# Side-chain preferences of a minibinder against Mycoplasma pneumoniae IF-1

A loop leucine, contacted through both its side chain and its backbone, marks the site studied here on translation initiation factor IF-1 from Mycoplasma pneumoniae. Its partner is a helical minibinder of 69 residues.

Target sequence: MQPKFNNQAKQDKLVLTGKILEIIHGDKFRVLLENNVEVDAHLAGKMRMRRLRILPGDLVEVEFSPYDLKLGRIIGRK

Starting binder: QEEIIKLFKEIRRALKDVVARAKDYKEFKKGTERVRNEVSKKSKSEGVQYMIELIMAEMGTLFKAKQAQ

Modelled complex:
């Protein structure tokens, strides 16, 4: 019996810095990255628990998993 | 899925080498464009193209940090 699936996802994350362009709705935002690439990202649960306000122009850290590059997560504000 | 992860790691490694070797922005831009072109010849997938753009954004941040030292 093979009990473990847990090792593959933890080492390959991308953490990028970007600037908030606009609030799309709720806790989803459009973020401009270094190469003028625009991505959508949502607040990670930890950020929501901290009750931070995210505004256009704010610098944020956005995390991506290579297993799901369409779903960015805002994990920090600068 | 494992093939995509392998490609992700290969592209990221190639671009990190460009960052390490580039002496200025011109060399950085030329080296990263070469990698982009090589990948585009192998795959026309929109997913792969999006992946490249995310990795290149990461490399831009790394290059700026290197140049600030």
């Amino acid at each position: 019996m093979q009990p473990k699936f847990n090792n593959q996802a933890k080492q390959d994350k991308l953490v990028l810095t970007g600037k908030i362009l606009e609030i799309i709705h709720g806790d989803k935002f459009r973020v401009l990255l270094e190469n003028n690439v625009e991505v959508d990202a949502h607040l990670a649960g930890k950020m929501r628990m901290r009750r931070l306000r995210i505004l256009p122009g704010d610098l944020v850290e956005v995390e991506f998993s290579p297993y799901d590059l369409k779903l960015g997560r805002i994990i920090g504000r600068k | 899925q494992e093939e995509i992860i392998k490609l992700f790691k290969e592209i990221r490694r190639a671009l990190k080498d460009v960052v390490a070797r580039a002496k200025d922005y011109k060399e950085f831009k030329k080296g990263t464009e070469r990698v982009r072109n090589e990948v585009s010849k192998k795959s026309k997938s929109e997913g792969v193209q999006y992946m490249i753009e995310l990795i290149m954004a990461e490399m831009g941040t790394l290059f700026k940090a290197k140049q600030a030292q």

That leucine, target Leu69, meets Tyr50, Met51 and Leu54 of binder helix 3. The same helix crosses target Leu14, Leu16, Leu33, Val37, Val39 and Phe64, all nonpolar strand residues. From binder helix 1, Ile5 rests on target Pro66 and Tyr67, Phe8 lies against Asp12, Leu14 and Pro66, and Lys9 forms a salt bridge with Asp12.

Each variant carries swaps in the binder and is compared with the parent sequence, the best design at that point. All structures and binding outcomes are computed and would need to be confirmed by experiment.

## The surface around target Asp12, Leu14 and Leu16

Predicted binding after swapping arginine 12 to leucine, methionine 51 to leucine and threonine 61 to lysine is much weaker. In the parent sequence, Met51 lies on target Leu69, while Arg12 grazes target Asp12, Lys13 and Leu14, and Thr61 only brushes target Glu34. The variant has no reliable modelled pose, and the loss cannot be assigned to one swap.

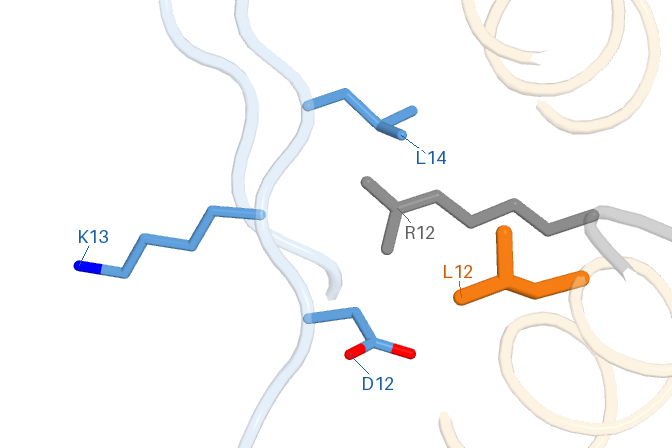
Arginine 12 to leucine, with the old side chain gray, the new one orange, and target Asp12, Lys13 and Leu14 blue. Only one of the repeated predictions is pictured each time, with dashes for its possible hydrogen bonds; some don't hold up in repeat predictions, and the text doesn't count them.

The binder next receives phenylalanine 8 to methionine, arginine 12 to proline and methionine 56 to histidine. The predicted outcome is a steep decline in binding. The swaps remove the ring lying on target Leu14 and Pro66 and alter a marginal contact with target Asn35. Proline may also disrupt helix 1, though the complex is too uncertain to show this.

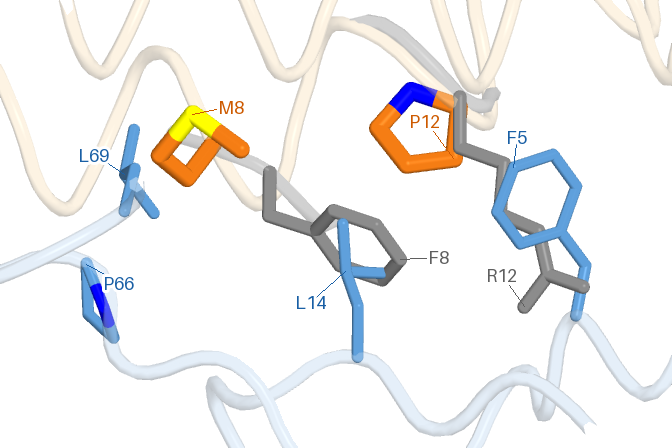
Phenylalanine 8 to methionine and arginine 12 to proline near target Phe5, Leu14, Pro66 and Leu69, with the old binder overlaid on the new pose.

Against the parent sequence, the glutamate 58 to valine variant loses on predicted affinity. Despite its charge, binder Glu58 rests against target Leu16. Valine is shorter and less suited to a helix, either of which might matter, but its contacts cannot be established.

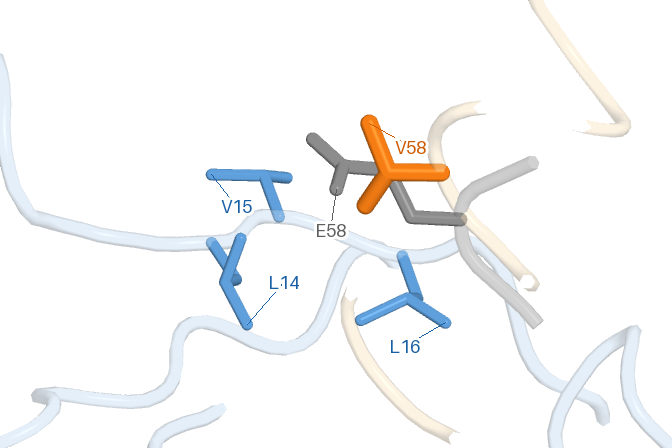
Glutamate 58 to valine beside target Leu14, Val15 and Leu16.

Binding after phenylalanine 8 to leucine, arginine 12 to valine and methionine 56 to glycine is computed to be far weaker. No dependable pose emerges. The ring against target Leu14 and Pro66 is again missing, and valine and glycine could each destabilize their helices.

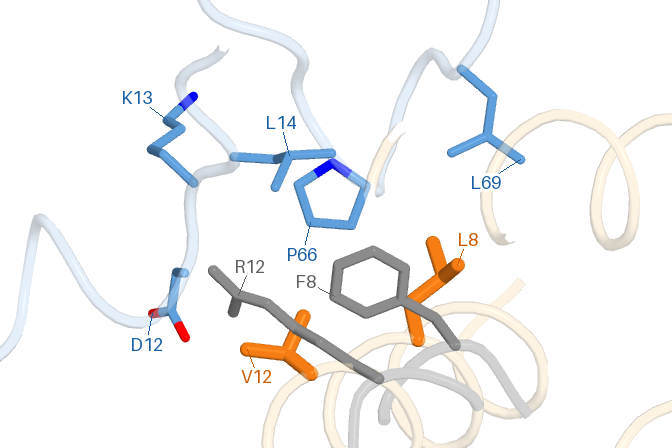
Phenylalanine 8 to leucine and arginine 12 to valine near target Asp12, Leu14, Pro66 and Leu69.

A single swap is made, arginine 12 to glutamine, and the expected result is a decline in binding. The variant cannot be placed with confidence. Binder Arg12 only skims target Asp12, Lys13 and Leu14, so its length or positive charge appears to contribute more than those contacts suggest.

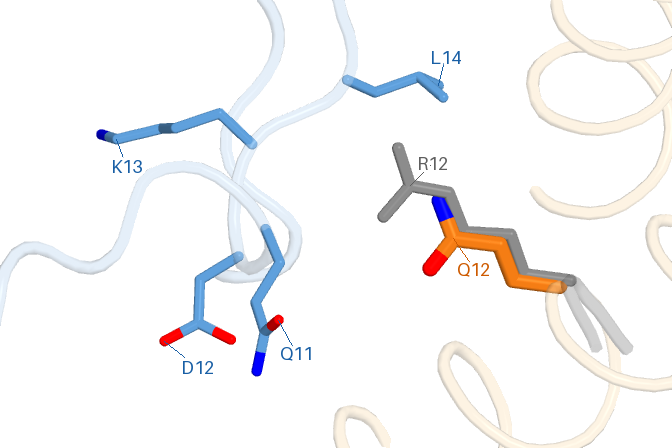
Arginine 12 to glutamine beside target Gln11, Asp12, Lys13 and Leu14.

The arginine 12 to aspartate variant loses heavily to the parent sequence on predicted affinity. Its pose is also uncertain, but a negative charge near target Asp12 would plausibly be repelled, which would explain why aspartate fares worse than neutral glutamine.

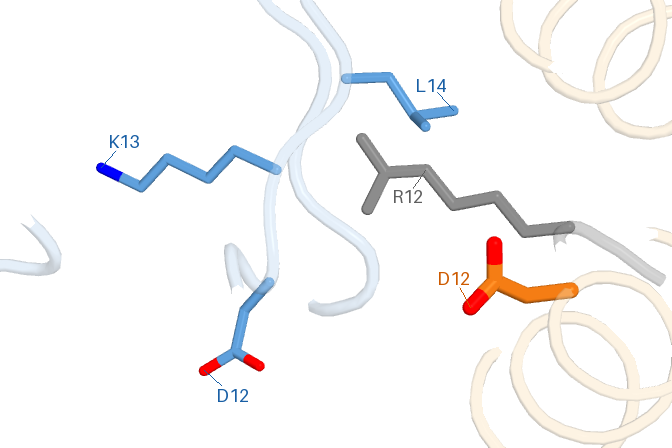
Arginine 12 to aspartate beside target Asp12, Lys13 and Leu14.

Modelled binding after lysine 9 to isoleucine and glutamate 58 to leucine is much weaker. Isoleucine cannot keep the salt bridge to target Asp12, and the side chain on target Leu16 changes at the same time. No trustworthy complex results, and the effects remain entangled.

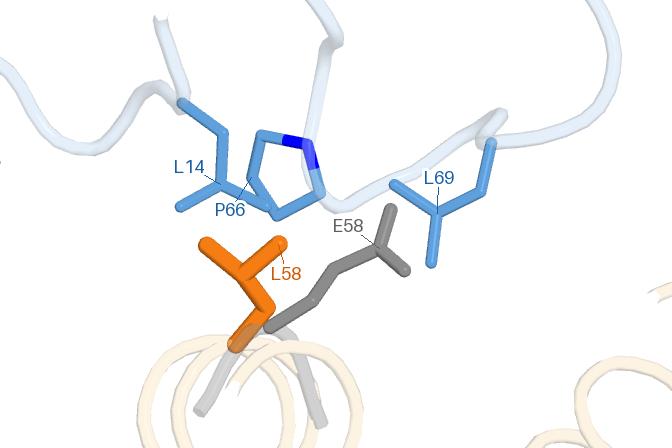
Glutamate 58 to leucine with target Leu14, Pro66 and Leu69, the old binder overlaid on the new pose.

The next swap is glutamate 58 to phenylalanine, and predicted binding declines. The ring has no reliable placement. Together with the valine result, this suggests that hydrophobicity alone cannot replace glutamate here, even beside target Leu16.

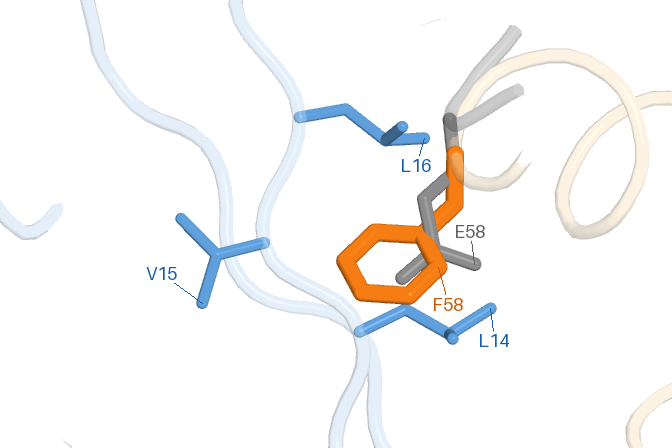
Glutamate 58 to phenylalanine beside target Leu14, Val15 and Leu16.

## The target's Leu69 loop and the binder's periphery

Against the parent sequence, a variant combining isoleucine 5 to alanine, tyrosine 50 to histidine and isoleucine 55 to leucine wins on predicted affinity. Binder Ala5 keeps target Tyr67 but releases Pro66. Binder His50 retains the hydrogen bond to the target Leu69 backbone and trades packing on Val39 for Lys70. Binder Leu55 makes no lasting contact, while Ala57 shifts from target Leu33 to Leu16. Smaller side chains may seat the loop better, but no swap is isolated. All three are carried forward.

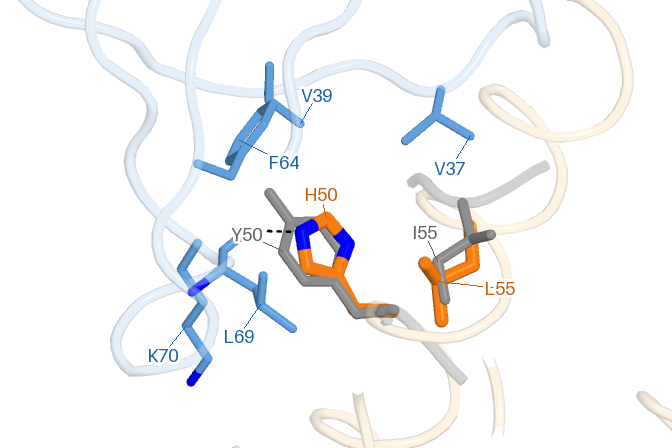
Tyrosine 50 to histidine and isoleucine 55 to leucine with target Val37, Val39, Phe64, Leu69 and Lys70.

Predicted binding after lysine 23 to glycine and glutamate 38 to arginine is about the same. These positions, in a binder loop and helix 2, do not engage the target before or after. Hydrogen bonds appear elsewhere, from binder Glu2 to target Tyr67 and from binder Arg12 to the target Asp12 backbone, without evident benefit. The parent sequence stays.

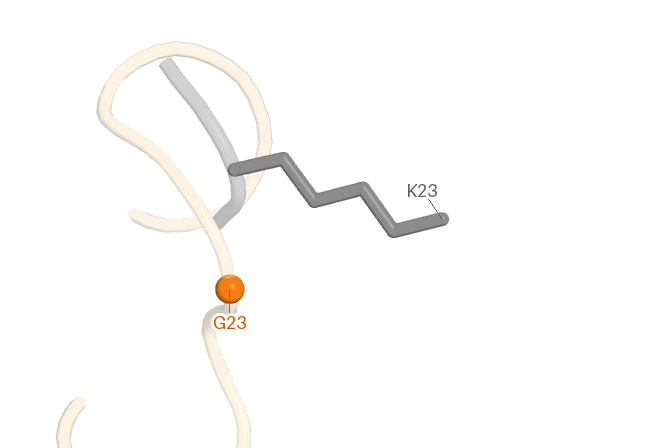
Lysine 23 to glycine, with no target residue near enough to draw.

The binder is changed by histidine 50 to glutamine, and the computed outcome is a decline in binding. Glutamine keeps the hydrogen bond and packing with target Leu69 but no longer lies against Lys70, and binder Phe8 leaves target Leu14. New contacts, including a salt bridge from binder Glu46 to target Lys70, do not compensate. The histidine ring probably offers useful shape as well as a hydrogen bond.

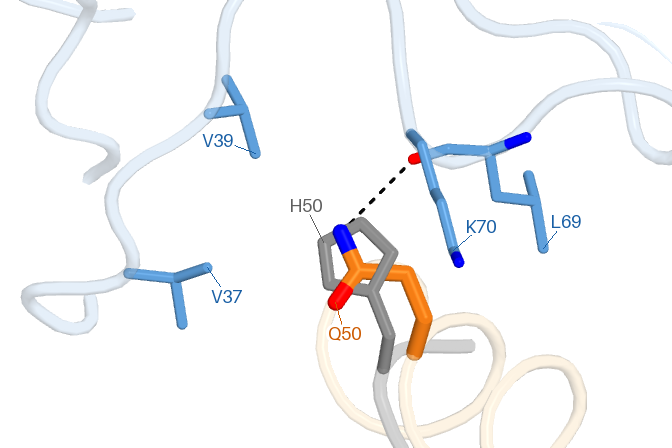
Histidine 50 to glutamine among target Val37, Val39, Leu69 and Lys70.

A variant with glutamate 2 to isoleucine, histidine 50 to tryptophan and alanine 57 to lysine loses by a wide margin on predicted affinity. In the parent sequence, Glu2 brushes target Tyr67, His50 holds the Leu69 loop and Ala57 touches target Leu16. Lysine may be costly on that nonpolar surface, but the pose is unresolved.

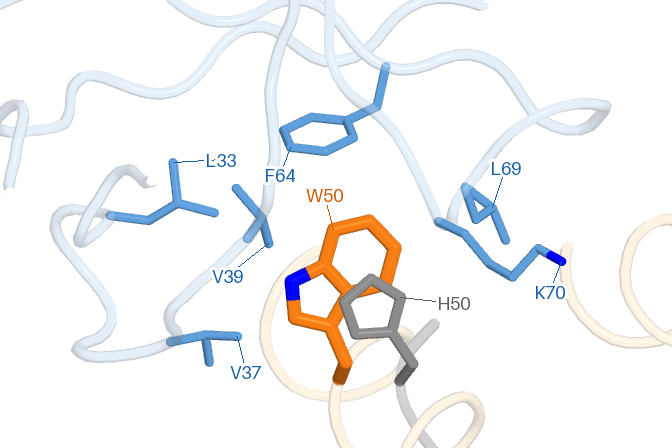
Histidine 50 to tryptophan among target Leu33, Val37, Val39, Phe64, Leu69 and Lys70.

Binding after glutamine 1 to methionine, glutamate 2 to isoleucine and phenylalanine 8 to isoleucine is expected to be far weaker. The parent's first two residues lie by target Tyr67, and its Phe8 now covers target Leu14, Pro66 and Leu69. Losing the ring is a plausible cause, although the swaps come together and give no credible pose.

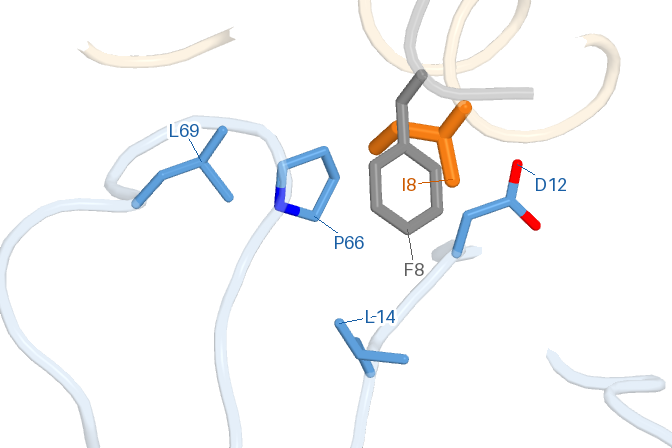
Phenylalanine 8 to isoleucine near target Asp12, Leu14, Pro66 and Leu69.

## The patch around target Leu33 and Val37

Two swaps are made, lysine 29 to glutamate and alanine 57 to isoleucine. The predicted outcome is a large improvement in binding. Binder position 29, in helix 2, has no persistent target contact in either form. Where binder Ala57 reaches only target Leu16, Ile57 also meets Leu33, Glu34 and Val37, apparently filling a largely nonpolar space. Both swaps enter the parent sequence.

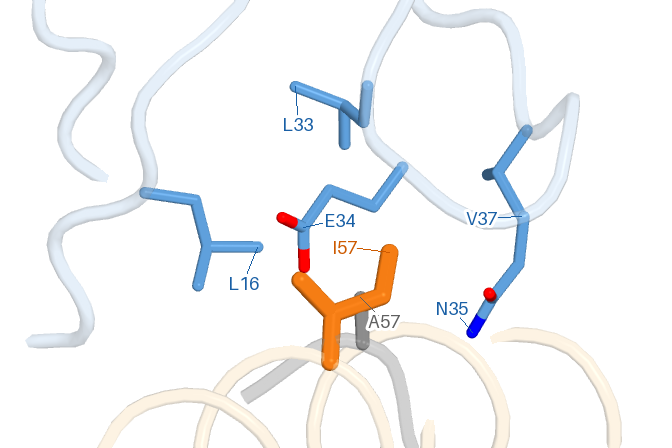
Alanine 57 to isoleucine among target Leu16, Leu33, Glu34, Asn35 and Val37.

Against this parent sequence, the isoleucine 57 to alanine variant loses heavily on modelled affinity. Alanine touches target Leu16 and Asn35 but gives up Leu33, Glu34 and Val37. New hydrogen bonds from binder Glu53 and Thr61 to target Asn35 and Glu34 do not make up the difference. Because binder Glu29 remains, this reversal points to Ile57 as the main source of the preceding gain.

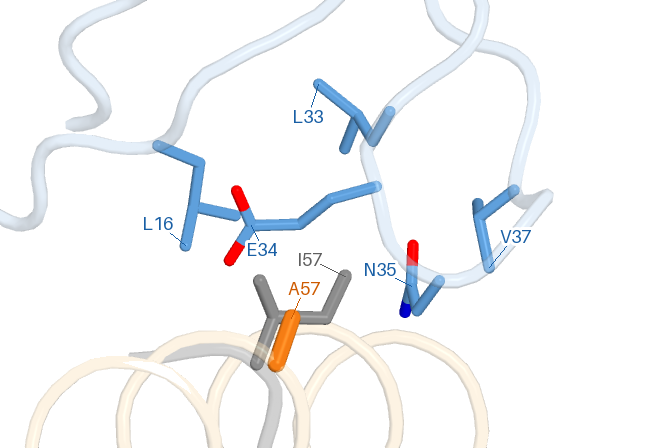
Isoleucine 57 to alanine among target Leu16, Leu33, Glu34, Asn35 and Val37.

## Around target Pro66 and Leu69, and outside the contact surface

Predicted binding after phenylalanine 8 to tryptophan is weaker. Tryptophan keeps target Leu14, Pro66 and Leu69 and adds a hydrogen bond to the Asp12 backbone. However, binder Leu54 loses target Leu14, and binder Arg12 loses a hydrogen bond to the target Gln11 backbone. The larger ring may displace its neighbours.

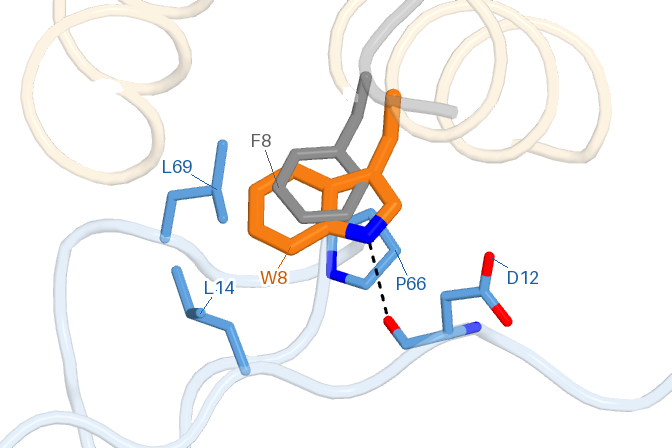
Phenylalanine 8 to tryptophan near target Asp12, Leu14, Pro66 and Leu69.

The binder receives lysine 26 to arginine and leucine 62 to glutamine, and computed binding declines slightly. Neither position, in helices 2 and 3 respectively, holds a stable target contact, and binder Lys9 gains a hydrogen bond to target Gln8. The contacts do not explain the loss.

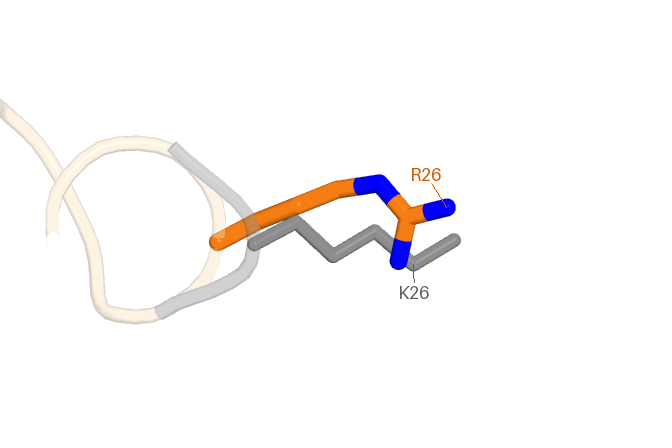
Lysine 26 to arginine, with no target residue near enough to draw.

Against the parent sequence, the histidine 50 to tryptophan variant loses narrowly on predicted affinity. Tryptophan preserves the contacts with target Leu69 and Lys70 and extends to Val37 and Val39, while binder Lys9 stops packing against target Asp12. The added bulk may bring a small cost in fit that offsets its wider reach.

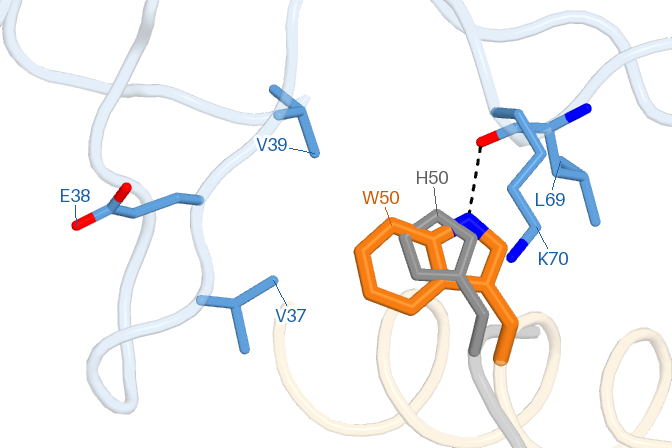
Histidine 50 to tryptophan among target Val37, Glu38, Val39, Leu69 and Lys70.

Binding after lysine 9 to phenylalanine is predicted to be slightly stronger. The salt bridge to target Asp12 disappears, but the ring still lies against that residue and also reaches Pro66. Aromatic rings sit well on proline, which may just outweigh the lost ion pair. This swap is kept.

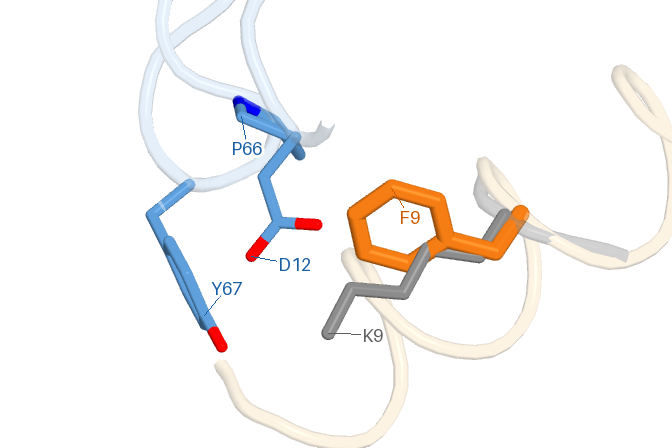
Lysine 9 to phenylalanine near target Asp12, Pro66 and Tyr67.

## The interface as a whole

The best design carries Ala5, Phe9, Glu29, His50, Leu55 and Ile57. Its interface is modelled with confidence, and its predicted binding is far stronger than that of the starting binder.

Final binder: QEEIAKLFFEIRRALKDVVARAKDYKEFEKGTERVRNEVSKKSKSEGVQHMIELLMIEMGTLFKAKQAQ

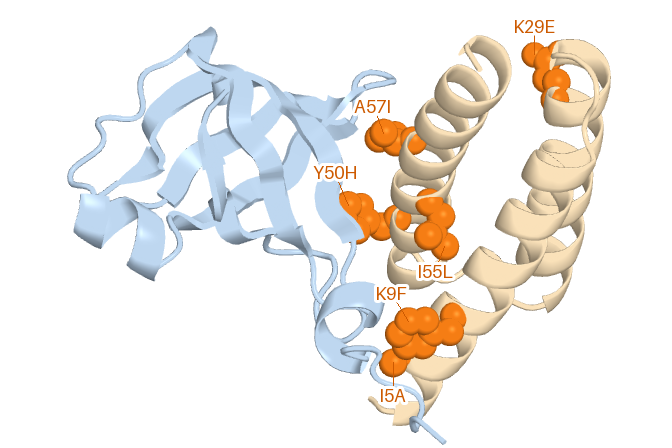
The final complex, with the target pale blue, the binder pale orange and side chains that differ from the start as orange spheres.

The predictions favor a nonpolar core on binder helix 3. The clearest preference is for isoleucine over alanine at position 57, against target Leu16, Leu33 and Val37. Binder Leu54 and Met51 continue this surface to target Leu69, although neither is tested alone. At binder position 50, a compact ring that hydrogen bonds to the target Leu69 backbone and lies against Lys70 fares best.

On binder helix 1, they favor phenylalanine at position 8 over target Leu14, Pro66 and Leu69, and, slightly, another at position 9. Position 12 prefers arginine, which in the final model bonds to the backbone of target Gln11 and Lys13, while alanine suffices at position 5.

The predictions argue against shrinking binder position 57, replacing Glu58 with a hydrophobic residue, enlarging Phe8 or placing an acid at position 12. Added contacts are no guarantee of stronger predicted binding, particularly when neighbouring residues lose their own.